Scientist: How does a small protein grip a site that combines an exposed strand edge, which needs backbone hydrogen bonds, with a greasy patch bordered by charges? The target is the ACT-like domain of a plant bHLH transcription factor, and the binder is a 64-residue minibinder.

Target: MASKLQKRMTLRRKLHVLKTLTNSKSEVKVEKVGEEFLVRVTCKKGQDVLVSILEAFEEMGLNVLQARVSCNYFLNIEAIVKAQDQGIDVREITQAVHKAIGKQDGEGTQIL

Starting binder: NPPTYTLVVKFKEPNMNGVFRDMLLVFEEMVDDPKELIKFFTADGRRFVAERIGNDIVITELPQ

Here is the predicted structure of the unmutated complex.
Amino acid sequence: MASKLQKRMTLRRKLHVLKTLTNSKSEVKVEKVGEEFLVRVTCKKGQDVLVSILEAFEEMGLNVLQARVSCNYFLNIEAIVKAQDQGIDVREITQAVHKAIGKQDGEGTQIL
Amino acid sequence: NPPTYTLVVKFKEPNMNGVFRDMLLVFEEMVDDPKELIKFFTADGRRFVAERIGNDIVITELPQ
């Protein structure tokens, strides 16, 4: 008896999460902290998204110093990175990460 | 319901992106397959063990 009610409540939560994933954008926040950047990403779980983000860091000359990655219905990443040279700003990192996430969703648009 | 998995790493030196890539590949494999432990080498010859501890996947460098 109680398990059927709990199952229905669980299904409603899963449907809400799925609806949120289909209706929401990726979230990317980048902050400069001293000589390092704190990169926070929340996006839909997808194949190779993590590797695509890391490839974007490598193309920009960003070394990953520390990272926390969580995987469930969403992919949550917090990374501390340091630029090898001084030409990189917050906007460039943000745009590159958004582009990396968009590659995994079936590339149809050049601007995210 | 699939469990939530978390990877946490902290590097003591720069230029660790290649190692981190190998860790991400092992992490993704352990997310898909409920192994308790994987030992692996990175391309630069470092040796690591990835262990499942609760919901975390903890990666530790092994001595030479």

Colleague: Every structure and binding outcome here is computed, not measured. At the start, the binder's first strand pairs with the target strand from L65 to C71, while its first helix lies across target L50, L54 and their neighbors.

Scientist: What's the binding outcome of N to Q at position 1?

Colleague: No meaningful shift is predicted. Neither amide makes steady contact with the target from this tip of the chain, so the starting design stays.

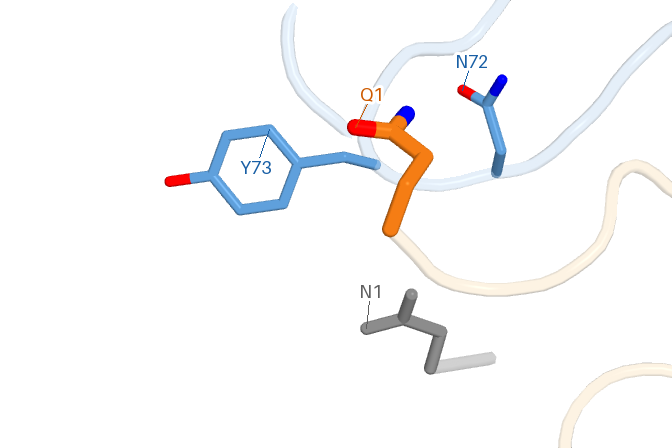
N to Q at position 1 near target N72 and Y73, with the old side chain gray, the new one orange and target residues blue. The close-ups each come from a single predicted structure, whose polar contacts are dashed; the description keeps to bonds found in a majority of the models.

Scientist: Does L to Q at position 7, with F to M at position 27, reduce affinity?

Colleague: Yes, sharply, in the prediction. Binder L7 pairs its backbone with target V69, and F27, on the helix, rests against target L50, V69 and C71. The variant has no reliable bound structure. Added polarity or the lost ring could spoil that greasy junction.

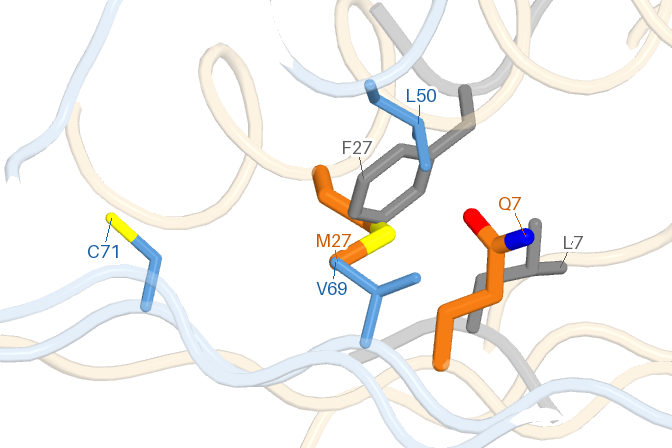
L to Q at position 7 and F to M at position 27, with target L50, V69 and C71.

Scientist: Could Y to T at position 5 give a tighter hold?

Colleague: Yes, a tighter predicted hold, making this the best design so far. Both residues form a backbone hydrogen bond with target C71, but binder P2 now also touches target N72. Threonine is smaller and favors strands, which may help this end settle.

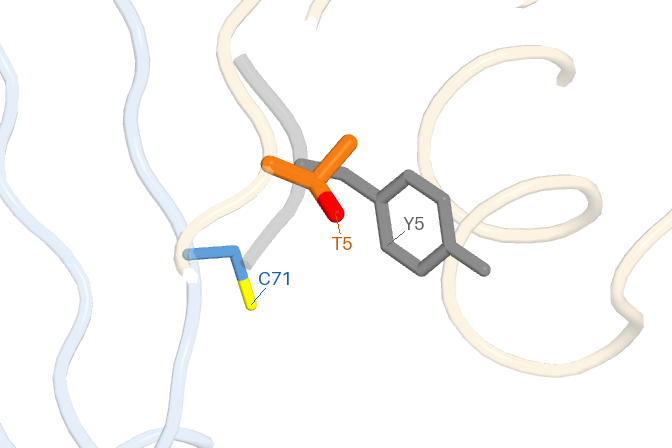
Y to T at position 5, with target C71.

Scientist: How does F to T at position 11, with V to E at position 31, fare against the best design so far?

Colleague: Far worse, by prediction. Binder F11 lies against target V64 and L65 and bonds to the L65 backbone, while V31, on the helix, touches target C71. No convincing complex emerges. Both swaps replace nonpolar contacts with polar groups, so either could be responsible.

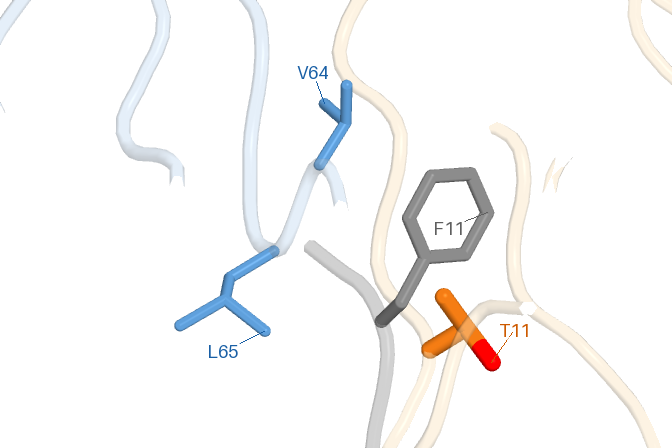
F to T at position 11, with target V64 and L65.

Scientist: Would L to R at position 24 bind weaker or stronger?

Colleague: Much weaker, the prediction says. L24 sits on the binder helix against target L50, and with arginine the docking becomes uncertain. Target D48 is nearby, but putting a charge into the greasy patch probably costs more than that acid could repay.

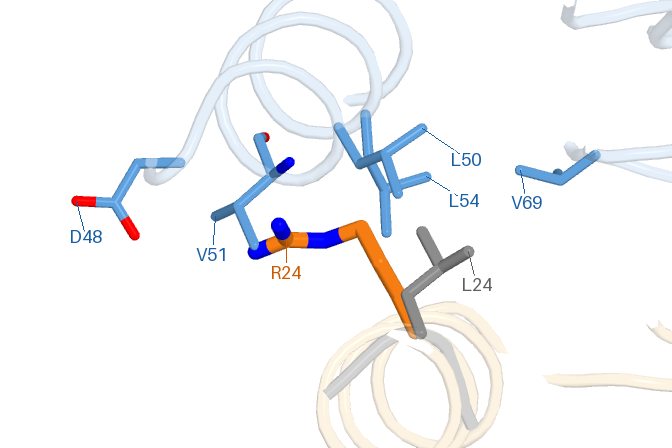
L to R at position 24, with target D48, L50, V51, L54 and V69.

Scientist: Would V to L at position 9 bind less well?

Colleague: Yes, it's expected to bind far less well. Binder V9 nestles against target A67 and pairs with its backbone, whereas leucine yields no dependable complex. Both are hydrophobic, so shape is the likely issue: leucine reaches farther and suits strands less well.

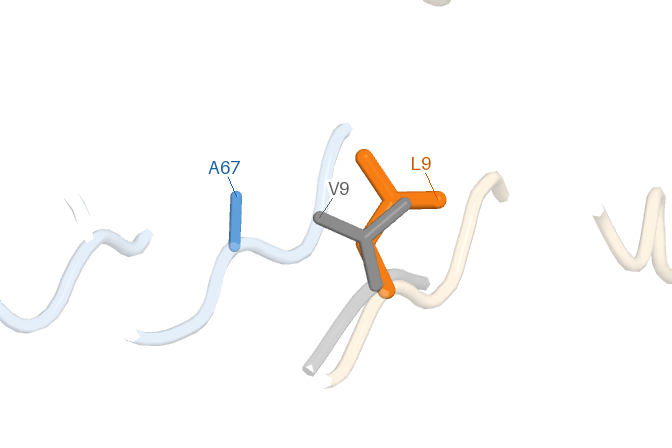
V to L at position 9, with target A67.

Scientist: What's the outcome of L to I at position 24?

Colleague: No real change in predicted binding, so leucine stays. Isoleucine touches target L50 just as leucine does. This helix position seems to accept different branching if size and greasiness are preserved.

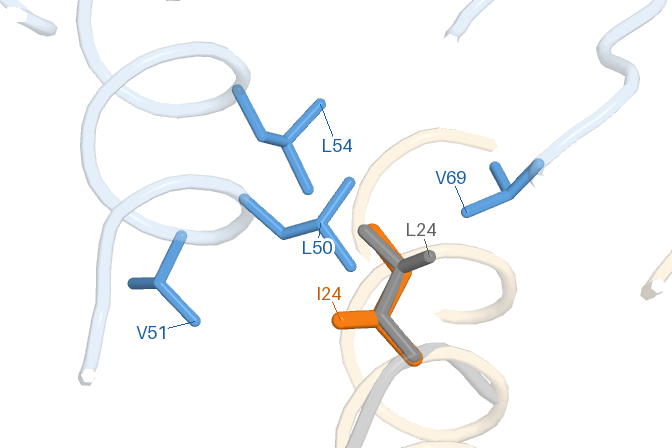
L to I at position 24, with target L50, V51, L54 and V69.

Scientist: Does T to F at position 6, with K to L at position 10, reduce affinity?

Colleague: Yes, the computed reduction is large. Binder T6 hydrogen-bonds to target S70, and K10 lies along target Q66. The variant finds no clear placement. Greasy groups may suit this polar face of the strand poorly, though the two effects can't be separated.

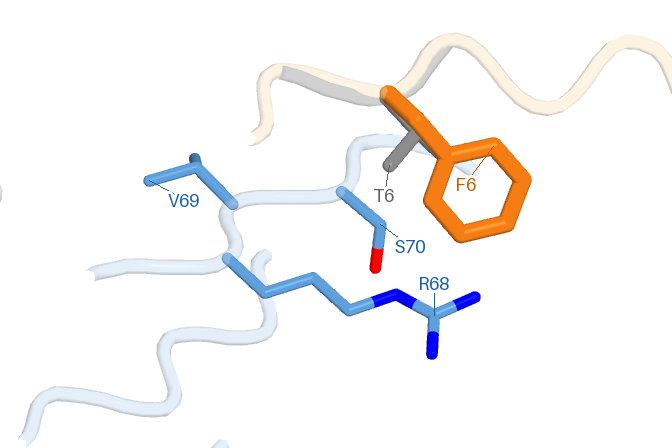
T to F at position 6, with target R68, V69 and S70.

Scientist: Could F to I at position 20 tighten the hold?

Colleague: No, the modelled hold is much looser. From the helix, binder F20 spans target L54, V64 and A67, and without it no credible complex forms. Isoleucine is presumably too short to bridge the target's helix and strand as the ring does.

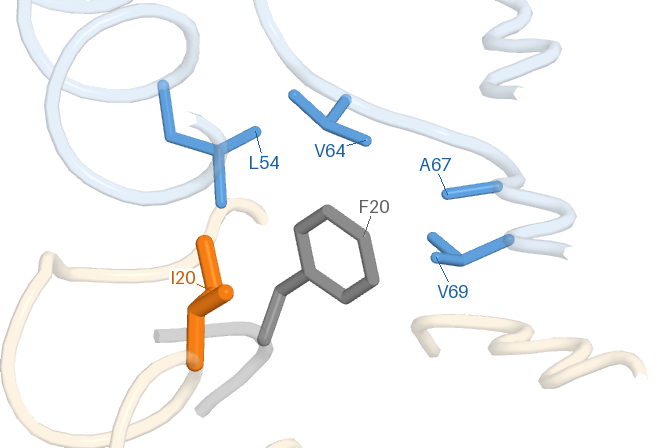
F to I at position 20, with target L54, V64, A67 and V69.

Scientist: How does T to Y at position 6, with F to I at position 11, fare?

Colleague: Much worse in the prediction, with no trustworthy bound arrangement. Tyrosine keeps a hydroxyl, but probably holds it too far out to copy threonine's bond to target S70. Isoleucine may also cover target V64 and L65 less well than phenylalanine. Either might explain the loss.

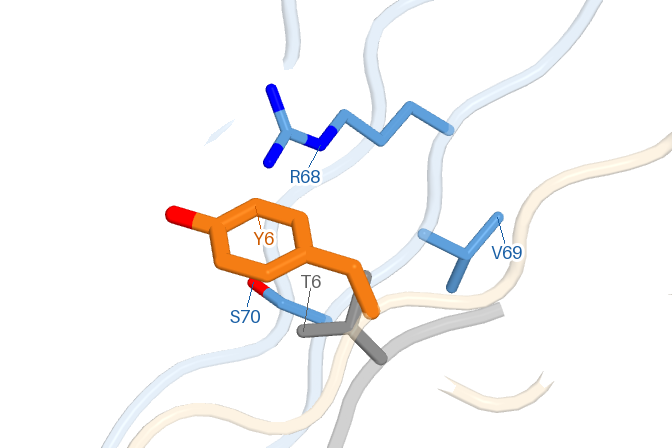
T to Y at position 6, with target R68, V69 and S70.

Scientist: Would L to A at position 7, with F to E at position 20, bind weaker or stronger?

Colleague: Far weaker, as modelled, and the binder's placement is unresolved. Alanine removes bulk where the binder strand pairs with target V69, and glutamate puts a charge where the ring meets target L54, V64 and A67. Losing F20 is costly by itself, so this says little about position 7.

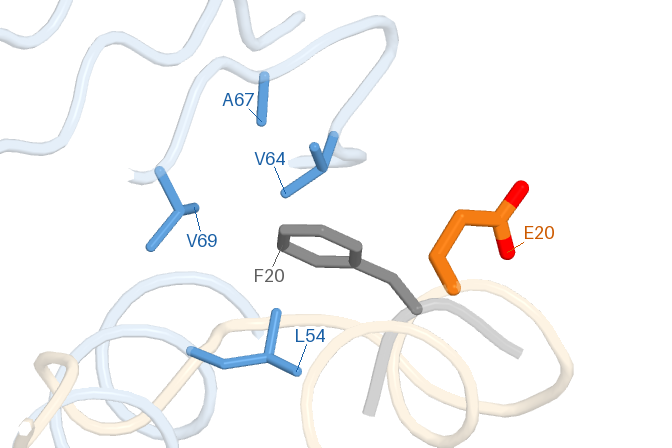
F to E at position 20, with target L54, V64, A67 and V69.

Scientist: Would V to E at position 8, with E to I at position 36, bind less well?

Colleague: No, it's predicted to bind better, and both swaps carry forward. Binder V8 simply leans on target R68; glutamate keeps that contact and adds a salt bridge. Position 36, in a loop, has no steady target contact either way. The charge pair is the plausible cause, but it isn't tested alone.

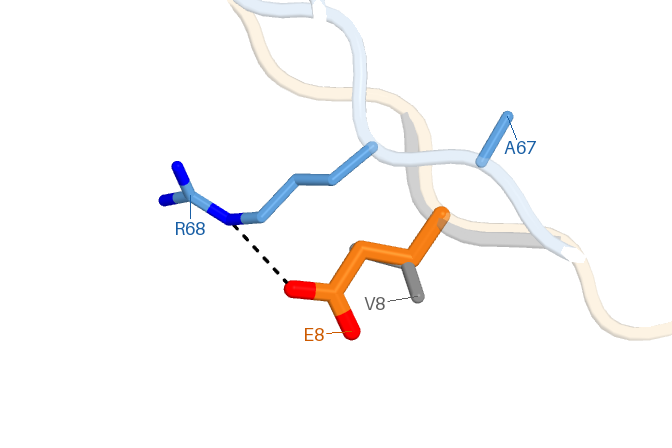
V to E at position 8, with target A67 and R68.

Scientist: What's the outcome of N to Q at position 1 together with I to T at position 38?

Colleague: A predicted improvement, giving a new best design so far. Binder Q1 now just grazes target Y73, while position 38, on the second strand, has no lasting target contact before or after. The glutamine alone made no clear difference in the starting design, and these contacts don't really explain the gain.

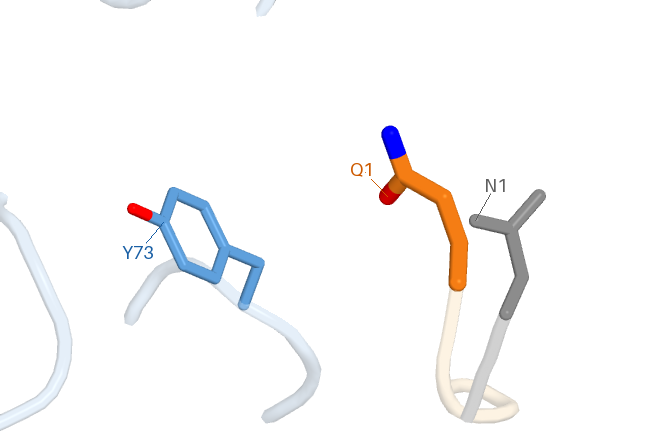
N to Q at position 1, with target Y73.

Scientist: Does T to Y at position 5, with P to E at position 14, reduce affinity?

Colleague: Yes, predicted affinity drops. Binder E14 forms a salt bridge with target K82 from a loop where proline had no steady contact, and Y5 keeps the backbone bond to target C71. But binder T6 loses its bond to target S70, and V31 leaves C71. The new charge pair apparently can't compensate.

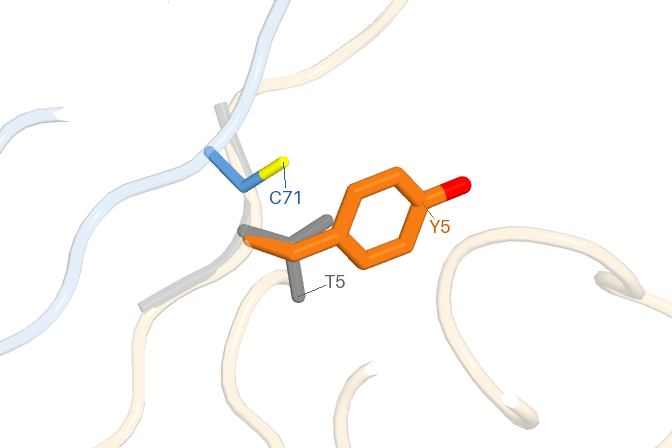
T to Y at position 5, with target C71.

Scientist: Could T to Y at position 5, with L to R at position 25, give a tighter hold?

Colleague: No, a looser one is expected. Binder L25, on the helix, touches target V51, but arginine finds no steady partner. The backbone bond at position 5 survives, yet binder P2, T6 and V31 lose their links to target N72, S70 and C71, respectively. Both swaps may contribute.

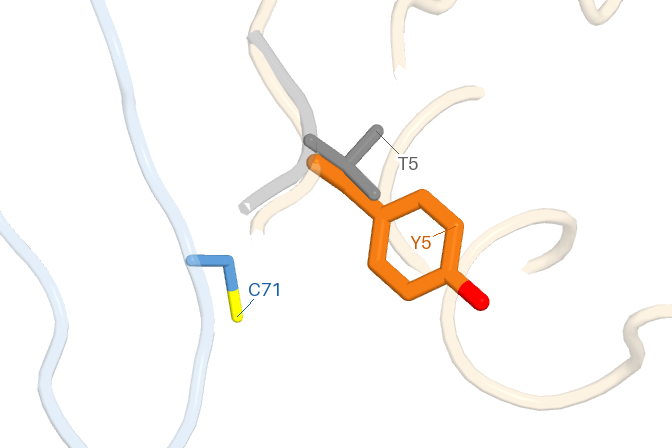
T to Y at position 5, with target C71.

Scientist: How does T to Y at position 5, with K to N at position 10, fare?

Colleague: Worse, by computation. Asparagine still meets target Q66, and tyrosine still pairs with C71. However, binder T6 loses target R68 and S70, and V31 again loses C71. The recurring losses suggest that the bulky tyrosine unsettles this end of the interface, consistent with the gain when threonine alone replaces it.

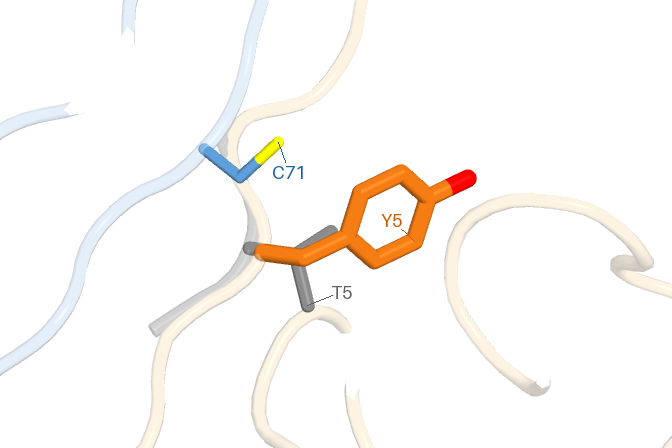
T to Y at position 5, with target C71.

Scientist: Would L to Q at position 24 bind weaker or stronger?

Colleague: Much weaker, according to the prediction. Leucine's contact with target L50 gives way to an ill-defined complex. Glutamine is uncharged yet fares badly like arginine, while isoleucine is tolerated, so polarity itself is the likely problem.

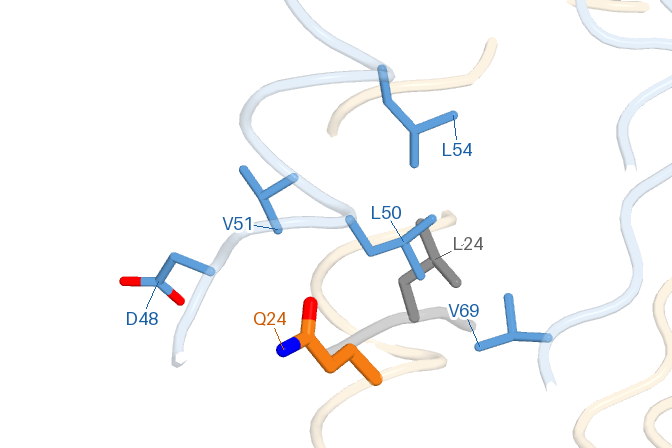
L to Q at position 24, with target D48, L50, V51, L54 and V69.

Scientist: Which design comes out best overall?

Colleague: The one carrying Q1, T5, E8, I36 and T38. It's predicted to bind far better than the start, with a confidently modelled interface.

Final binder: QPPTTTLEVKFKEPNMNGVFRDMLLVFEEMVDDPKILTKFFTADGRRFVAERIGNDIVITELPQ

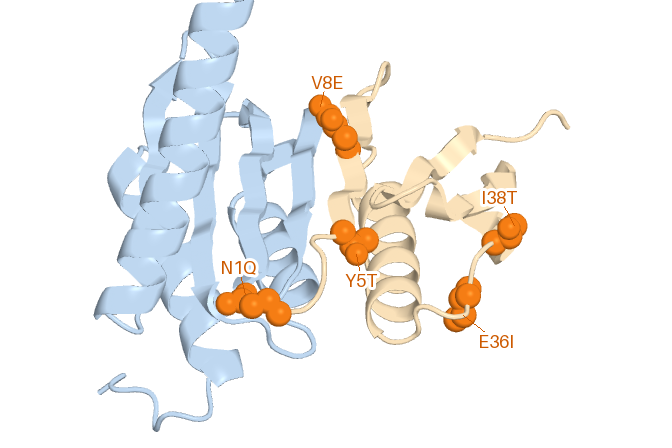
The final complex, with the target pale blue, the binder pale orange and side chains that differ from the start as orange spheres.

Scientist: So what does this target want from a binder?

Colleague: The predictions favor a strand whose positions 5, 7, 9 and 11 pair with the backbone of target C71, V69, A67 and L65. They prefer threonine to tyrosine at binder position 5, and valine to leucine at 9. On the polar face, they favor T6 for target S70 and E8 for target R68, although neither is tested alone.

On the binder helix, they favor phenylalanine at 20 and leucine or isoleucine at 24, covering the greasy patch. Binder L7, F11, F27 and V31 look worth keeping, on evidence from paired swaps only. Around the rim, binder N17 bonds to the backbone of target L62 and V64, while R21 and D32 pair with target E55 and K45, all untested by swaps. Above all, the predictions argue against polar groups in the greasy patch, a smaller side chain at 20 and extra bulk at 5 or 9.